# A helical minibinder against a MarR family regulator

The binder covers a mostly helical surface of a MarR family DNA-binding transcriptional regulator from Micrococcales, where methionines, leucines and alanines lie among charged side chains. The sequence shown may be one domain of the protein.

Target: MRKAATMMERHADAVVARATGVSLGQYMVLSVVHARTGPVTQQAIADRLGLTKGTVSRLLDGARRAGHAETAPSETSRRERVVTLTPAGRAVVDAADVAMLGSEMATFAMREPALAATMVEGLHALIASLEEAD

The starting binder has 67 residues, in two helices joined by a loop: SRKRLKRRLLRIILSFAFYLVTIAKNILKFKKPSGELSKDTEEKIEKLYKEAKELYDDATKALKKEE

Backbone model:
Amino acid sequence: MRKAATMMERHADAVVARATGVSLGQYMVLSVVHARTGPVTQQAIADRLGLTKGTVSRLLDGARRAGHAETAPSETSRRERVVTLTPAGRAVVDAADVAMLGSEMATFAMREPALAATMVEGLHALIASLEEAD
Amino acid sequence: SRKRLKRRLLRIILSFAFYLVTIAKNILKFKKPSGELSKDTEEKIEKLYKEAKELYDDATKALKKEE
């Protein structure tokens, strides 16, 4: 499972980077912000992606340097920073979304959608098993 | 150790779920209106999208509890 997950992540990263010049991690962070209609805190991004706030901050530093995102103090809390996408950042997410349709995983899902759903069911059951073992 | 392995597995599952949610959503967004999907395939992709979102939510909840 770890070897297959690494191969899929490398493939997804290659697809995204080739199309947009950003990493898979940056794409994931930008995607969370892109999907929201209001201010998005770094902690909310971290929670949504199962990442530490430090990891999200590092990815956002890269996105800010590339001109894809901006950060500002929250209006509701001076300790929190909110994240917005620039027009370039929104365009990068849109381009990456389209590029992912050409990925091997997208091809697999369209060719074998029932098998893909069975894999999801198996992973869901695995999570339930891990929770019970505690 | 055991907790670190569990957290690593959950993160792998979360990444996989994110990937499938993104793919299924975009297949429905771009391929469904174009008529490129058979009715059977469309129904299966919609099921996949729903189930992948549920998996994603379960994985995030489980990771939160490991914190």
């Amino acid at each position: 499972m770890r070897k297959a997950a690494t191969m899929m992540e490398r493939h997804a990263d290659a697809v995204v980077a080739r199309a947009t010049g950003v990493s898979l991690g940056q794409y994931m962070v930008l995607s969370v912000v892109h999907a929201r209609t209001g201010p998005v805190t770094q902690q909310a991004i971290a929670d949504r992606l199962g990442l530490t706030k430090g990891t999200v901050s590092r990815l956002l530093d890269g996105a800010r340097r590339a001109g894809h995102a901006e950060t500002a103090p929250s209006e509701t809390s001076r300790r929190e920073r909110v994240v917005t996408l620039t027009p370039a950042g929104r365009a990068v997410v849109d381009a990456a979304d389209v590029a992912m349709l050409g990925s091997e995983m997208a091809t697999f899902a369209m060719r074998e959608p029932a098998l893909a759903a069975t894999m999801v069911e198996g992973l869901h059951a695995l999570i339930a098993s891990l929770e019970e073992a505690d | 150790s055991r907790k670190r392995l569990k957290r690593r597995l959950l993160r792998i599952i979360l990444s996989f779920a994110f990937y499938l949610v993104t793919i299924a959503k975009n297949i429905l967004k771009f391929k469904k209106p174009s008529g490129e999907l058979s009715k059977d395939t469309e129904e299966k992709i919609e099921k996949l999208y729903k189930e992948a979102k549920e998996l994603y939510d379960d994985a995030t909840k489980a990771l939160k509890k490991e914190e």

All structures and effects on binding here come from computational prediction, and none is measured. Each variant is built on, and compared with, the best design so far, called the parent. Replacements are always in the binder, and target residues are marked as such.

## N26T + E51K + T60S

In the first helix, N26 rests on target D97 and L101. In the second, E51 sits near the like-charged target E121, and T60 grazes target D47 and R48. Predicted binding moves upward after N26T + E51K + T60S, and this variant becomes the parent.

T26 keeps the leucine contact, K51 lies against target E121, and S60 hydrogen-bonds to the backbone of target D47 and R48. Charge relief and the new bonds are both plausible causes.

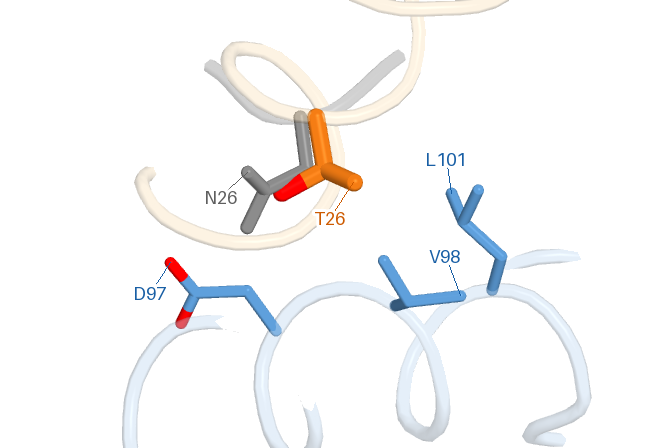
N26T beside target D97, V98 and L101, with the old side chain gray, the new one orange and target residues blue. Only one of the repeated predictions is pictured each time, with dashes for its possible hydrogen bonds; the text counts only contacts that most of the models share.

## R11L + I13A + Y19I + T26R

R11 hydrogen-bonds to the backbone of target G50, and I13 touches target L123 and I127. Y19 meets target A12, L24, M100 and M105, and T26 meets target L101. The model says these replacements greatly weaken the interface, so the parent stays.

L11 loses the hydrogen bond, A13 keeps both partners, and I19 loses target L24. R26 forms salt bridges with target D94 and D97, but a long, charged side chain may fit poorly beside target L101.

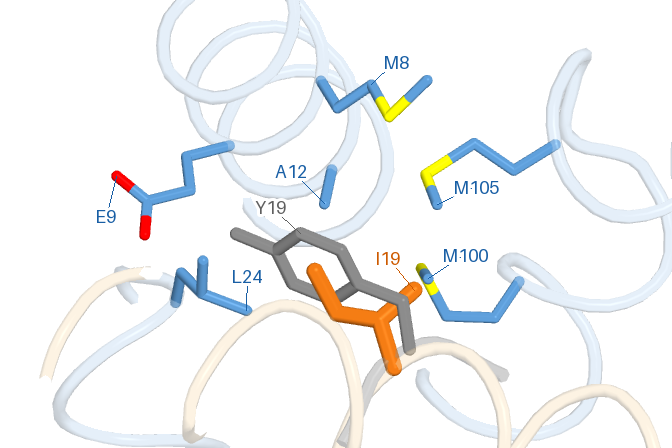
Y19I with target M8, A12, L24, M100 and M105.

## R2H + R8W + L37M

Binder R2 has no steady contact, R8 sits near the like-charged target R2, and L37 in the loop brushes target M110. With the three replacements installed, the design is predicted to be an equivalent binder, and it is not kept.

H2 remains free, W8 lies against target R2, and M37 reaches target M110. These positions seem peripheral, since removing a repulsion and adding contacts brings no net gain.

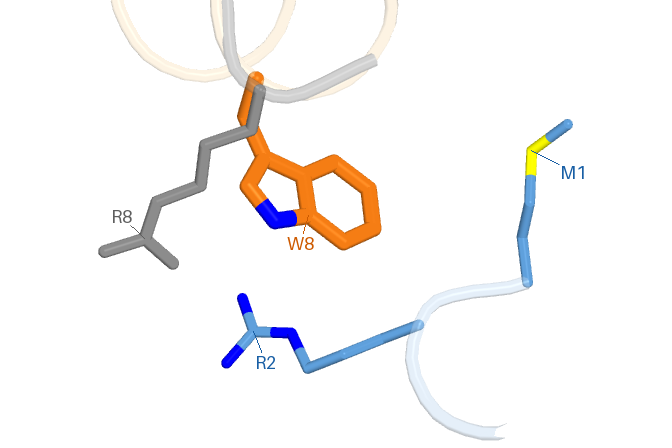
R8W beside target M1 and R2.

## L9N + F18V + Y56F + D58N

L9 touches target M1 and L130, while F18 spans target Y27, M28 and S31. Y56 rests on target R48, and D58 hydrogen-bonds to target H124. This variant's computed affinity is far lower than the parent's, and it is dropped.

F56 and N58 preserve the old contacts. Polar N9 all but loses its partners and V18 retains only target M28, so lost hydrophobic contact in the first helix is the likely cost.

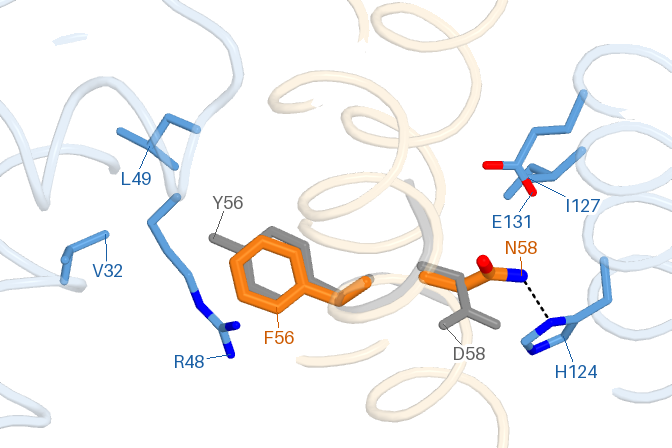
D58N and Y56F with target R48, L49, H124 and I127.

## F18G + K25R + F30L

F18 covers target Y27, M28 and S31, K25 skims target D97, and F30 touches target V98. According to the prediction, these replacements probably impair binding severely. The parent is unchanged.

R25 hydrogen-bonds to target S31 and L30 adds target D97 and L101, but G18 holds no steady contact. Glycine both removes the aromatic ring and tends to destabilize helices, making it the main suspect.

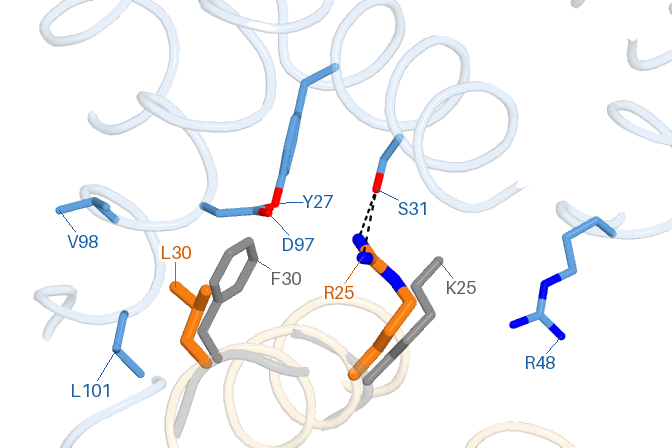
F30L and K25R with target S31, D97, V98 and L101, the old binder laid onto the new pose.

## S15F + Y19I + T26A + K44N

S15 is just within reach of target M28, and Y19 meets target A12, L24, M100 and M105. T26 touches target L101, and K44 target P113. Per the model, binding moves neither up nor down, so the parent stays.

F15 spreads over target M8, E9, L24 and M28, perhaps making up for the smaller I19, which loses target A12 and L24. A26 and N44 keep their partners, adding target D97 and A114 respectively.

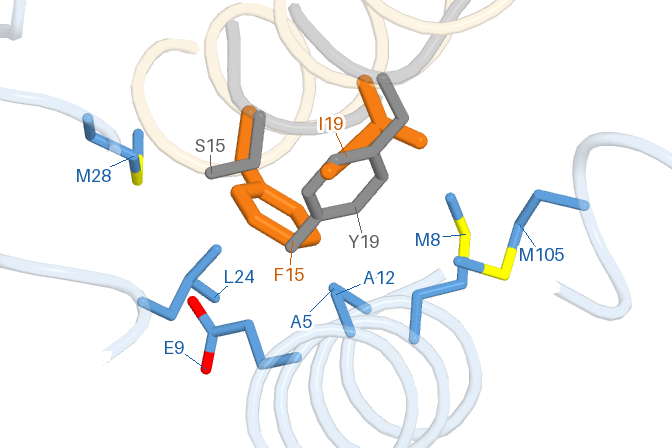
Y19I and S15F with target M8, E9, A12, L24, M28 and M105.

## K51A + L63E + K64R

K51 lies against target E121, L63 touches target G50, and K64 forms a salt bridge with target D47. The model says the replacements weaken the interface, and they are discarded.

A51 contacts target V120 instead, E63 stays by target G50, and R64 touches target D47 without the bridge. Losing two lysine contacts with acidic residues may explain the decline.

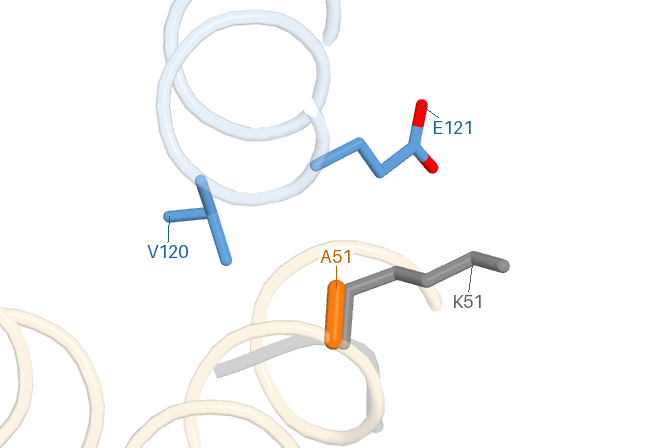
K51A beside target V120 and E121.

## E54L + Y56L + S60A + E66M

E54 brushes target H124, and Y56 rests on target R48. S60 bonds to the backbone of target D47 and R48, and E66 is near the like-charged target D134. With these replacements, the design should be an equivalent binder by prediction. The parent remains.

L54 stays marginal, L56 keeps the arginine contact, A60 loses the hydrogen bonds, and M66 has no steady partner. The serine's bonds look dispensable, unless charge relief offsets their loss.

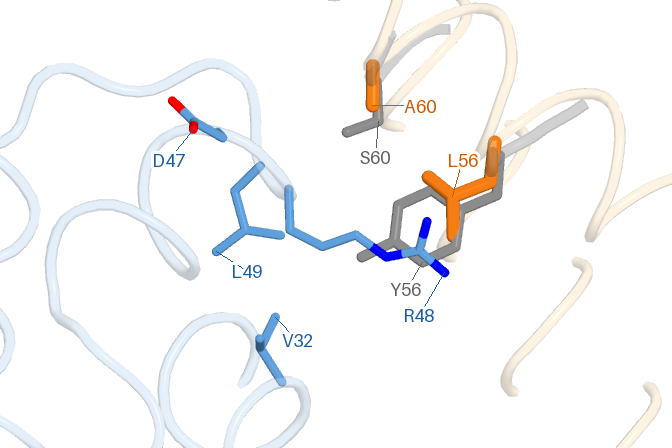
S60A and Y56L with target D47, R48 and L49.

## R11L + I12A + S15R + I27A

R11 bonds to the backbone of target G50, I12 touches target A5, S15 grazes target M28, and I27 meets target L101 and M110. This variant's predicted affinity is higher, and it becomes the parent.

R15 lies along target M28 and hydrogen-bonds to the backbone of target L49, while L11 rests on target G50. Both alanines give up some contact. The new arginine may supply the gain, though no variant isolates it. R11L also belongs to an earlier, much poorer variant, so its companions evidently matter.

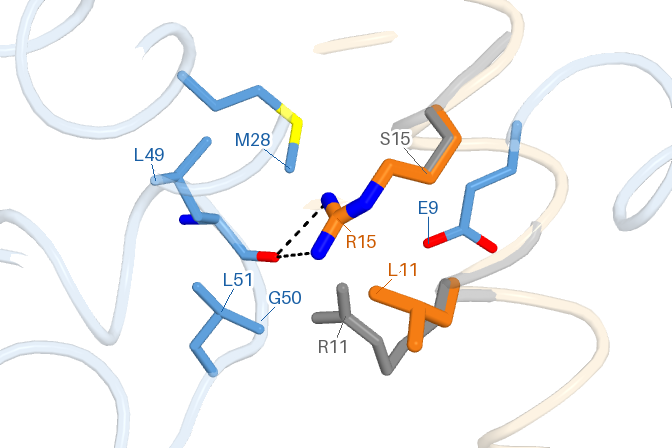
R11L and S15R with target M28, L49, G50 and L51.

## L9I + I13A + L20M + F30Y

L9 touches target M1 and L130, and I13 target L123 and I127. L20 scarcely reaches target A109 and V120, and F30 sits on target V98. In the model, these replacements probably improve binding, and all four are carried forward.

I9 meets target L126 and L130, A13 draws back, and Y30 keeps target V98. M20 and the unchanged F16 both reach target V120. A smaller residue at 13 and a flexible methionine may let the helix settle more closely onto this hydrophobic stretch.

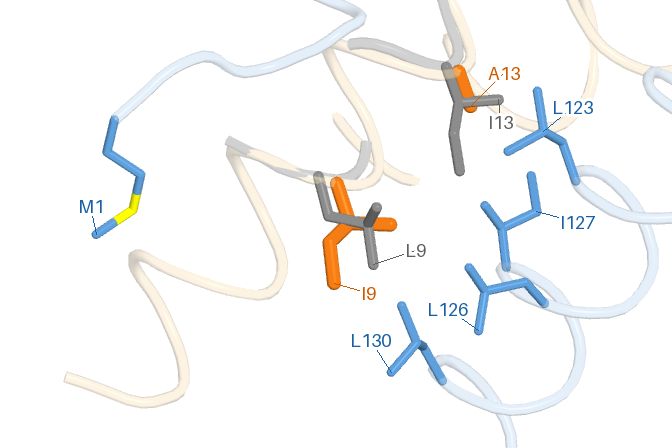
L9I and I13A with target M1, L123, L126, I127 and L130.

## F18A + L48W + A62Q

F18 spans target Y27, M28 and S31, L48 covers target A116 and A117, and A62 touches target E131. Modelled binding moves downward after these replacements, so the parent stays.

W48 adds target A109 and P113, and Q62 bonds to the backbone of target I127. A18 has no steady contact, and the additions apparently fail to repay the missing ring.

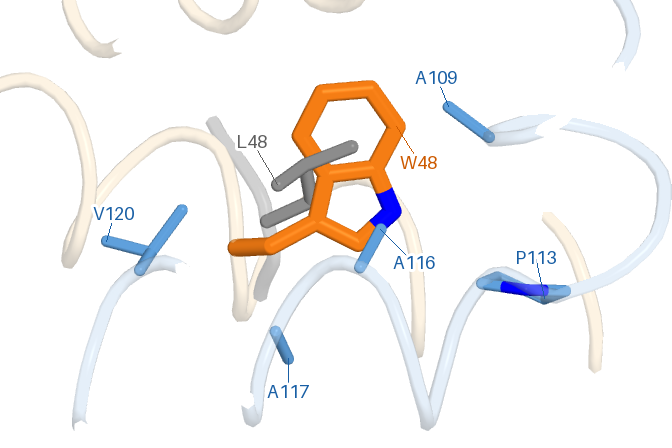
L48W with target A109, P113, A116 and A117.

## T22A + T26K + I45Q + L55Y

T22 touches target D97 and M100, T26 target D97, V98 and L101, and I45 target M110. L55 nestles among target V120, L123, H124 and I127. The model says this combination greatly weakens the interface, and it is dropped.

The complex cannot be placed reliably, so there are no new contacts to interpret. Crowding by Y55 or K26 is possible but unconfirmed.

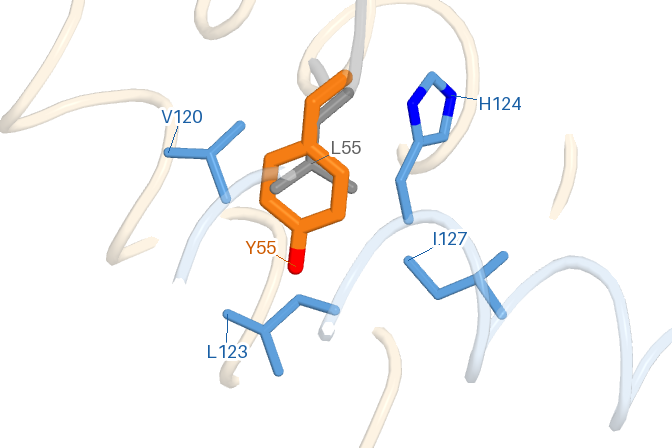
L55Y with target V120, L123, H124 and I127.

## L11R + I23T + L55I + D57E

L11 skims target L49 and G50, and I23 meets target M105 and A106. L55 sits among target V120, L123, H124 and I127, and D57 pairs with target R48. With these replacements, the design is expected to be an inferior binder. The parent stands.

R11 regains its backbone bond and E57 keeps the salt bridge. T23 trades target M105 for M110, and I55 loses target L123 and I127. A polar group at 23 and altered branching at 55 could each spoil the hydrophobic fit.

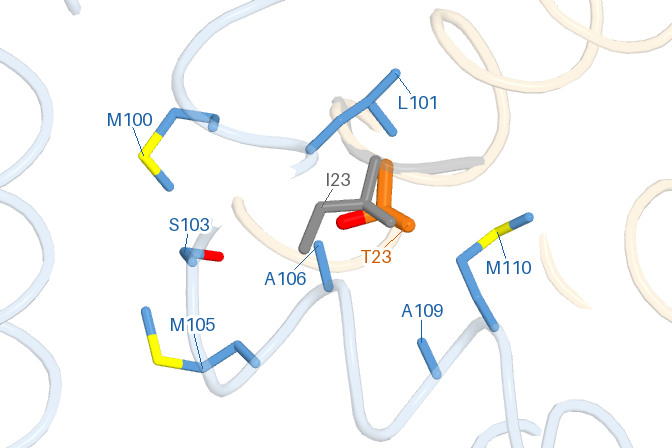
I23T with target M105, A106 and M110.

## R15N + Y19R + S34K + A62L

R15 touches target M28 and bonds to the backbone of target L49. Y19 meets target A12 and M105, S34 in the loop has no steady partner, and A62 touches target E131. Computed affinity is about the same, and the parent is retained.

N15 loses the hydrogen bond, and K34 stays free. R19 adds target E9 and M100, and L62 adds target I127. These gains may balance the loss, or the bond may matter little.

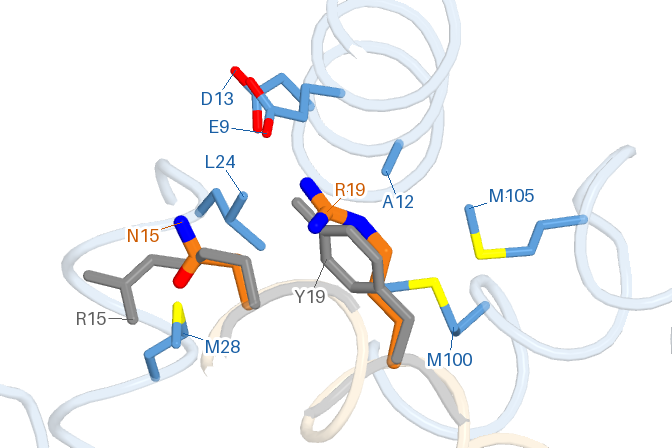
Y19R and R15N with target E9, A12, M28, M100 and M105.

## L10Y + Y19W + A62W

L10 touches target I127, Y19 target A12 and M105, and A62 target E131. These replacements probably impair binding, according to the model, and are not kept.

Y10 keeps its partner, while W19 trades target M105 for L24. W62 spreads over target H124, I127, A128 and E131, hydrogen-bonding to the last, and binder K6 loses its salt bridge to that glutamate. The larger rings may disturb more than they add.

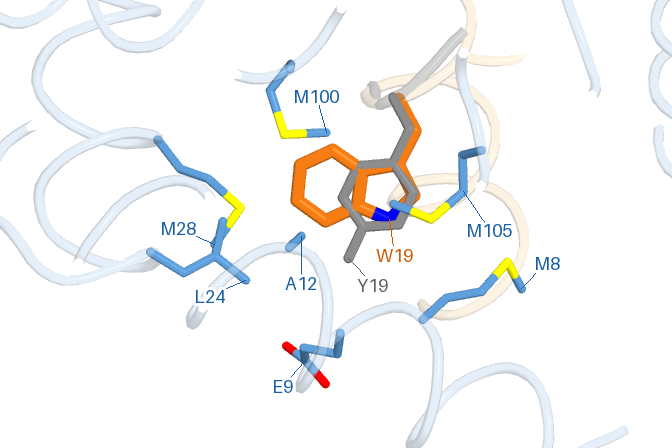
Y19W with target A12, L24 and M105.

## I9Y + R15E + K44E + L55K

I9 meets target L126 and L130, R15 target M28 and L49, and K44 target P113. L55 occupies the patch around target V120, L123, H124 and I127. Predicted binding moves sharply downward, leaving the parent in place.

Y9 shifts toward target M1 and I127, and E44 keeps the proline. E15 faces the like-charged target E9, and K55 loses target L123 and I127. Repulsion and a charge on a hydrophobic patch are the likely costs.

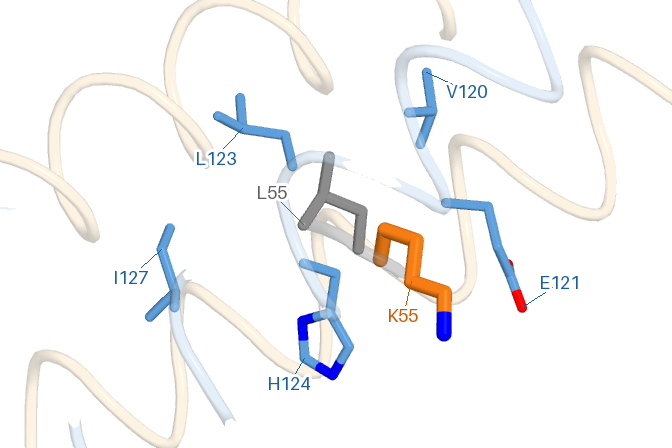
L55K with target V120, E121, L123, H124 and I127.

## K44Q + K47E + E54M + L55F

K44 touches target P113, K47 grazes target E121, and E54 grazes target H124. L55 contacts target V120, L123, H124 and I127. The model says these replacements weaken the interface, so the parent stays.

Q44 keeps its partner, E47 has no steady contact, and M54 reaches target H124. F55 retains all of leucine's partners, but binder M20 loses target V120 and I9 loses target L126. The bulkier ring may push its neighbors away.

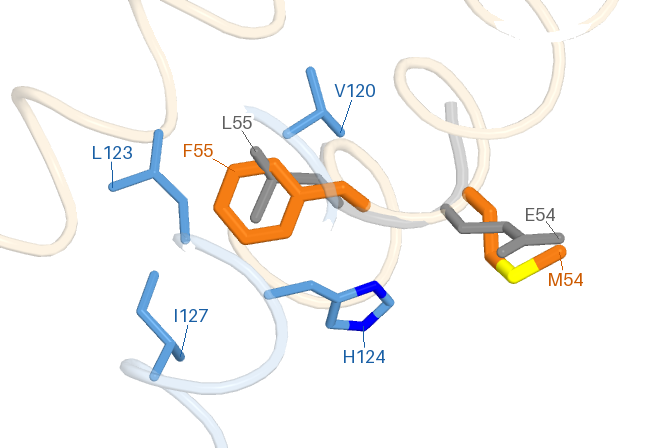
L55F and E54M with target V120, L123, H124 and I127.

## A12K + K29R + A52N + K64R

Binder A12 brushes target A5, and K29 brushes target D94. A52 sits on target V120, and K64 forms a salt bridge with target D47. With these replacements installed, the design is predicted to be a far inferior binder, and it is set aside.

K12 touches target A5, R29 stays marginal, and R64 again lacks the bridge. N52 hardly reaches target V120, which binder F16 and M20 also lose. A larger, polar residue at 52 may disrupt that whole cluster.

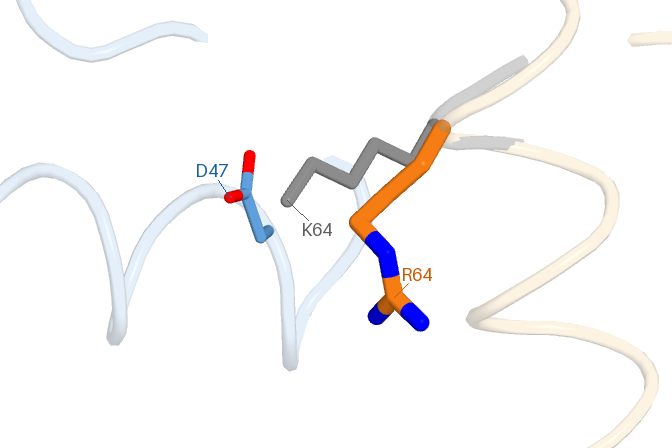
K64R beside target D47.

## What this target wants from a binder

The best design is N26T + E51K + T60S + R11L + I12A + S15R + I27A + L9I + I13A + L20M + F30Y. It has a confidently modelled interface and is predicted to bind far better than the start.

Final sequence: SRKRLKRRILLAALRFAFYMVTIAKTALKYKKPSGELSKDTEEKIEKLYKKAKELYDDASKALKKEE

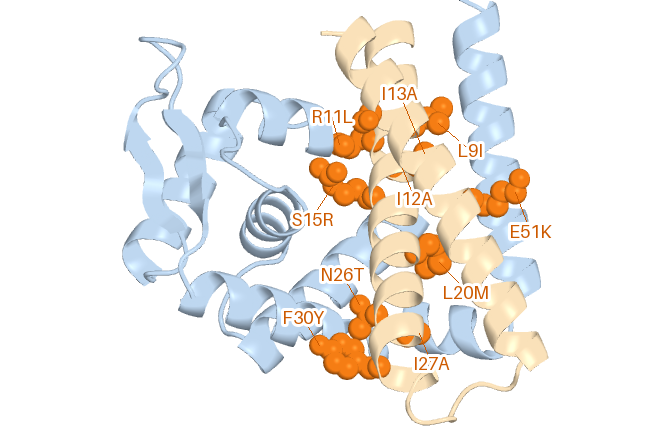
The whole final complex, with the target pale blue, the binder pale orange and side chains that differ from the start as orange spheres.

Every variant combines replacements, so preferences at single positions are inferences. The predictions favor a hydrophobic core in which binder F16, M20, A52 and L55 gather around target V120, with I9, L10 and I23 covering neighboring nonpolar surface. Leucine suits 55, where variants with tyrosine, isoleucine, lysine or phenylalanine all fare worse. Position 18 favors its aromatic ring against target Y27, M28 and S31, as every variant that shrinks it declines.

Small side chains suit 26, where threonine or alanine is accommodated, and 52. Around the rim, the predictions favor lysines at 51 and 64, facing target E121 and D47, and retain D57 and D58 against target R48 and H124. Positions 15 and 19 accept several kinds of side chain, depending on their companions.

The predictions argue against long basic residues at 26, an acid at 15 near target E9, and polar replacements in the core. Extra bulk that only adds contacts at the edge brings no evident gain.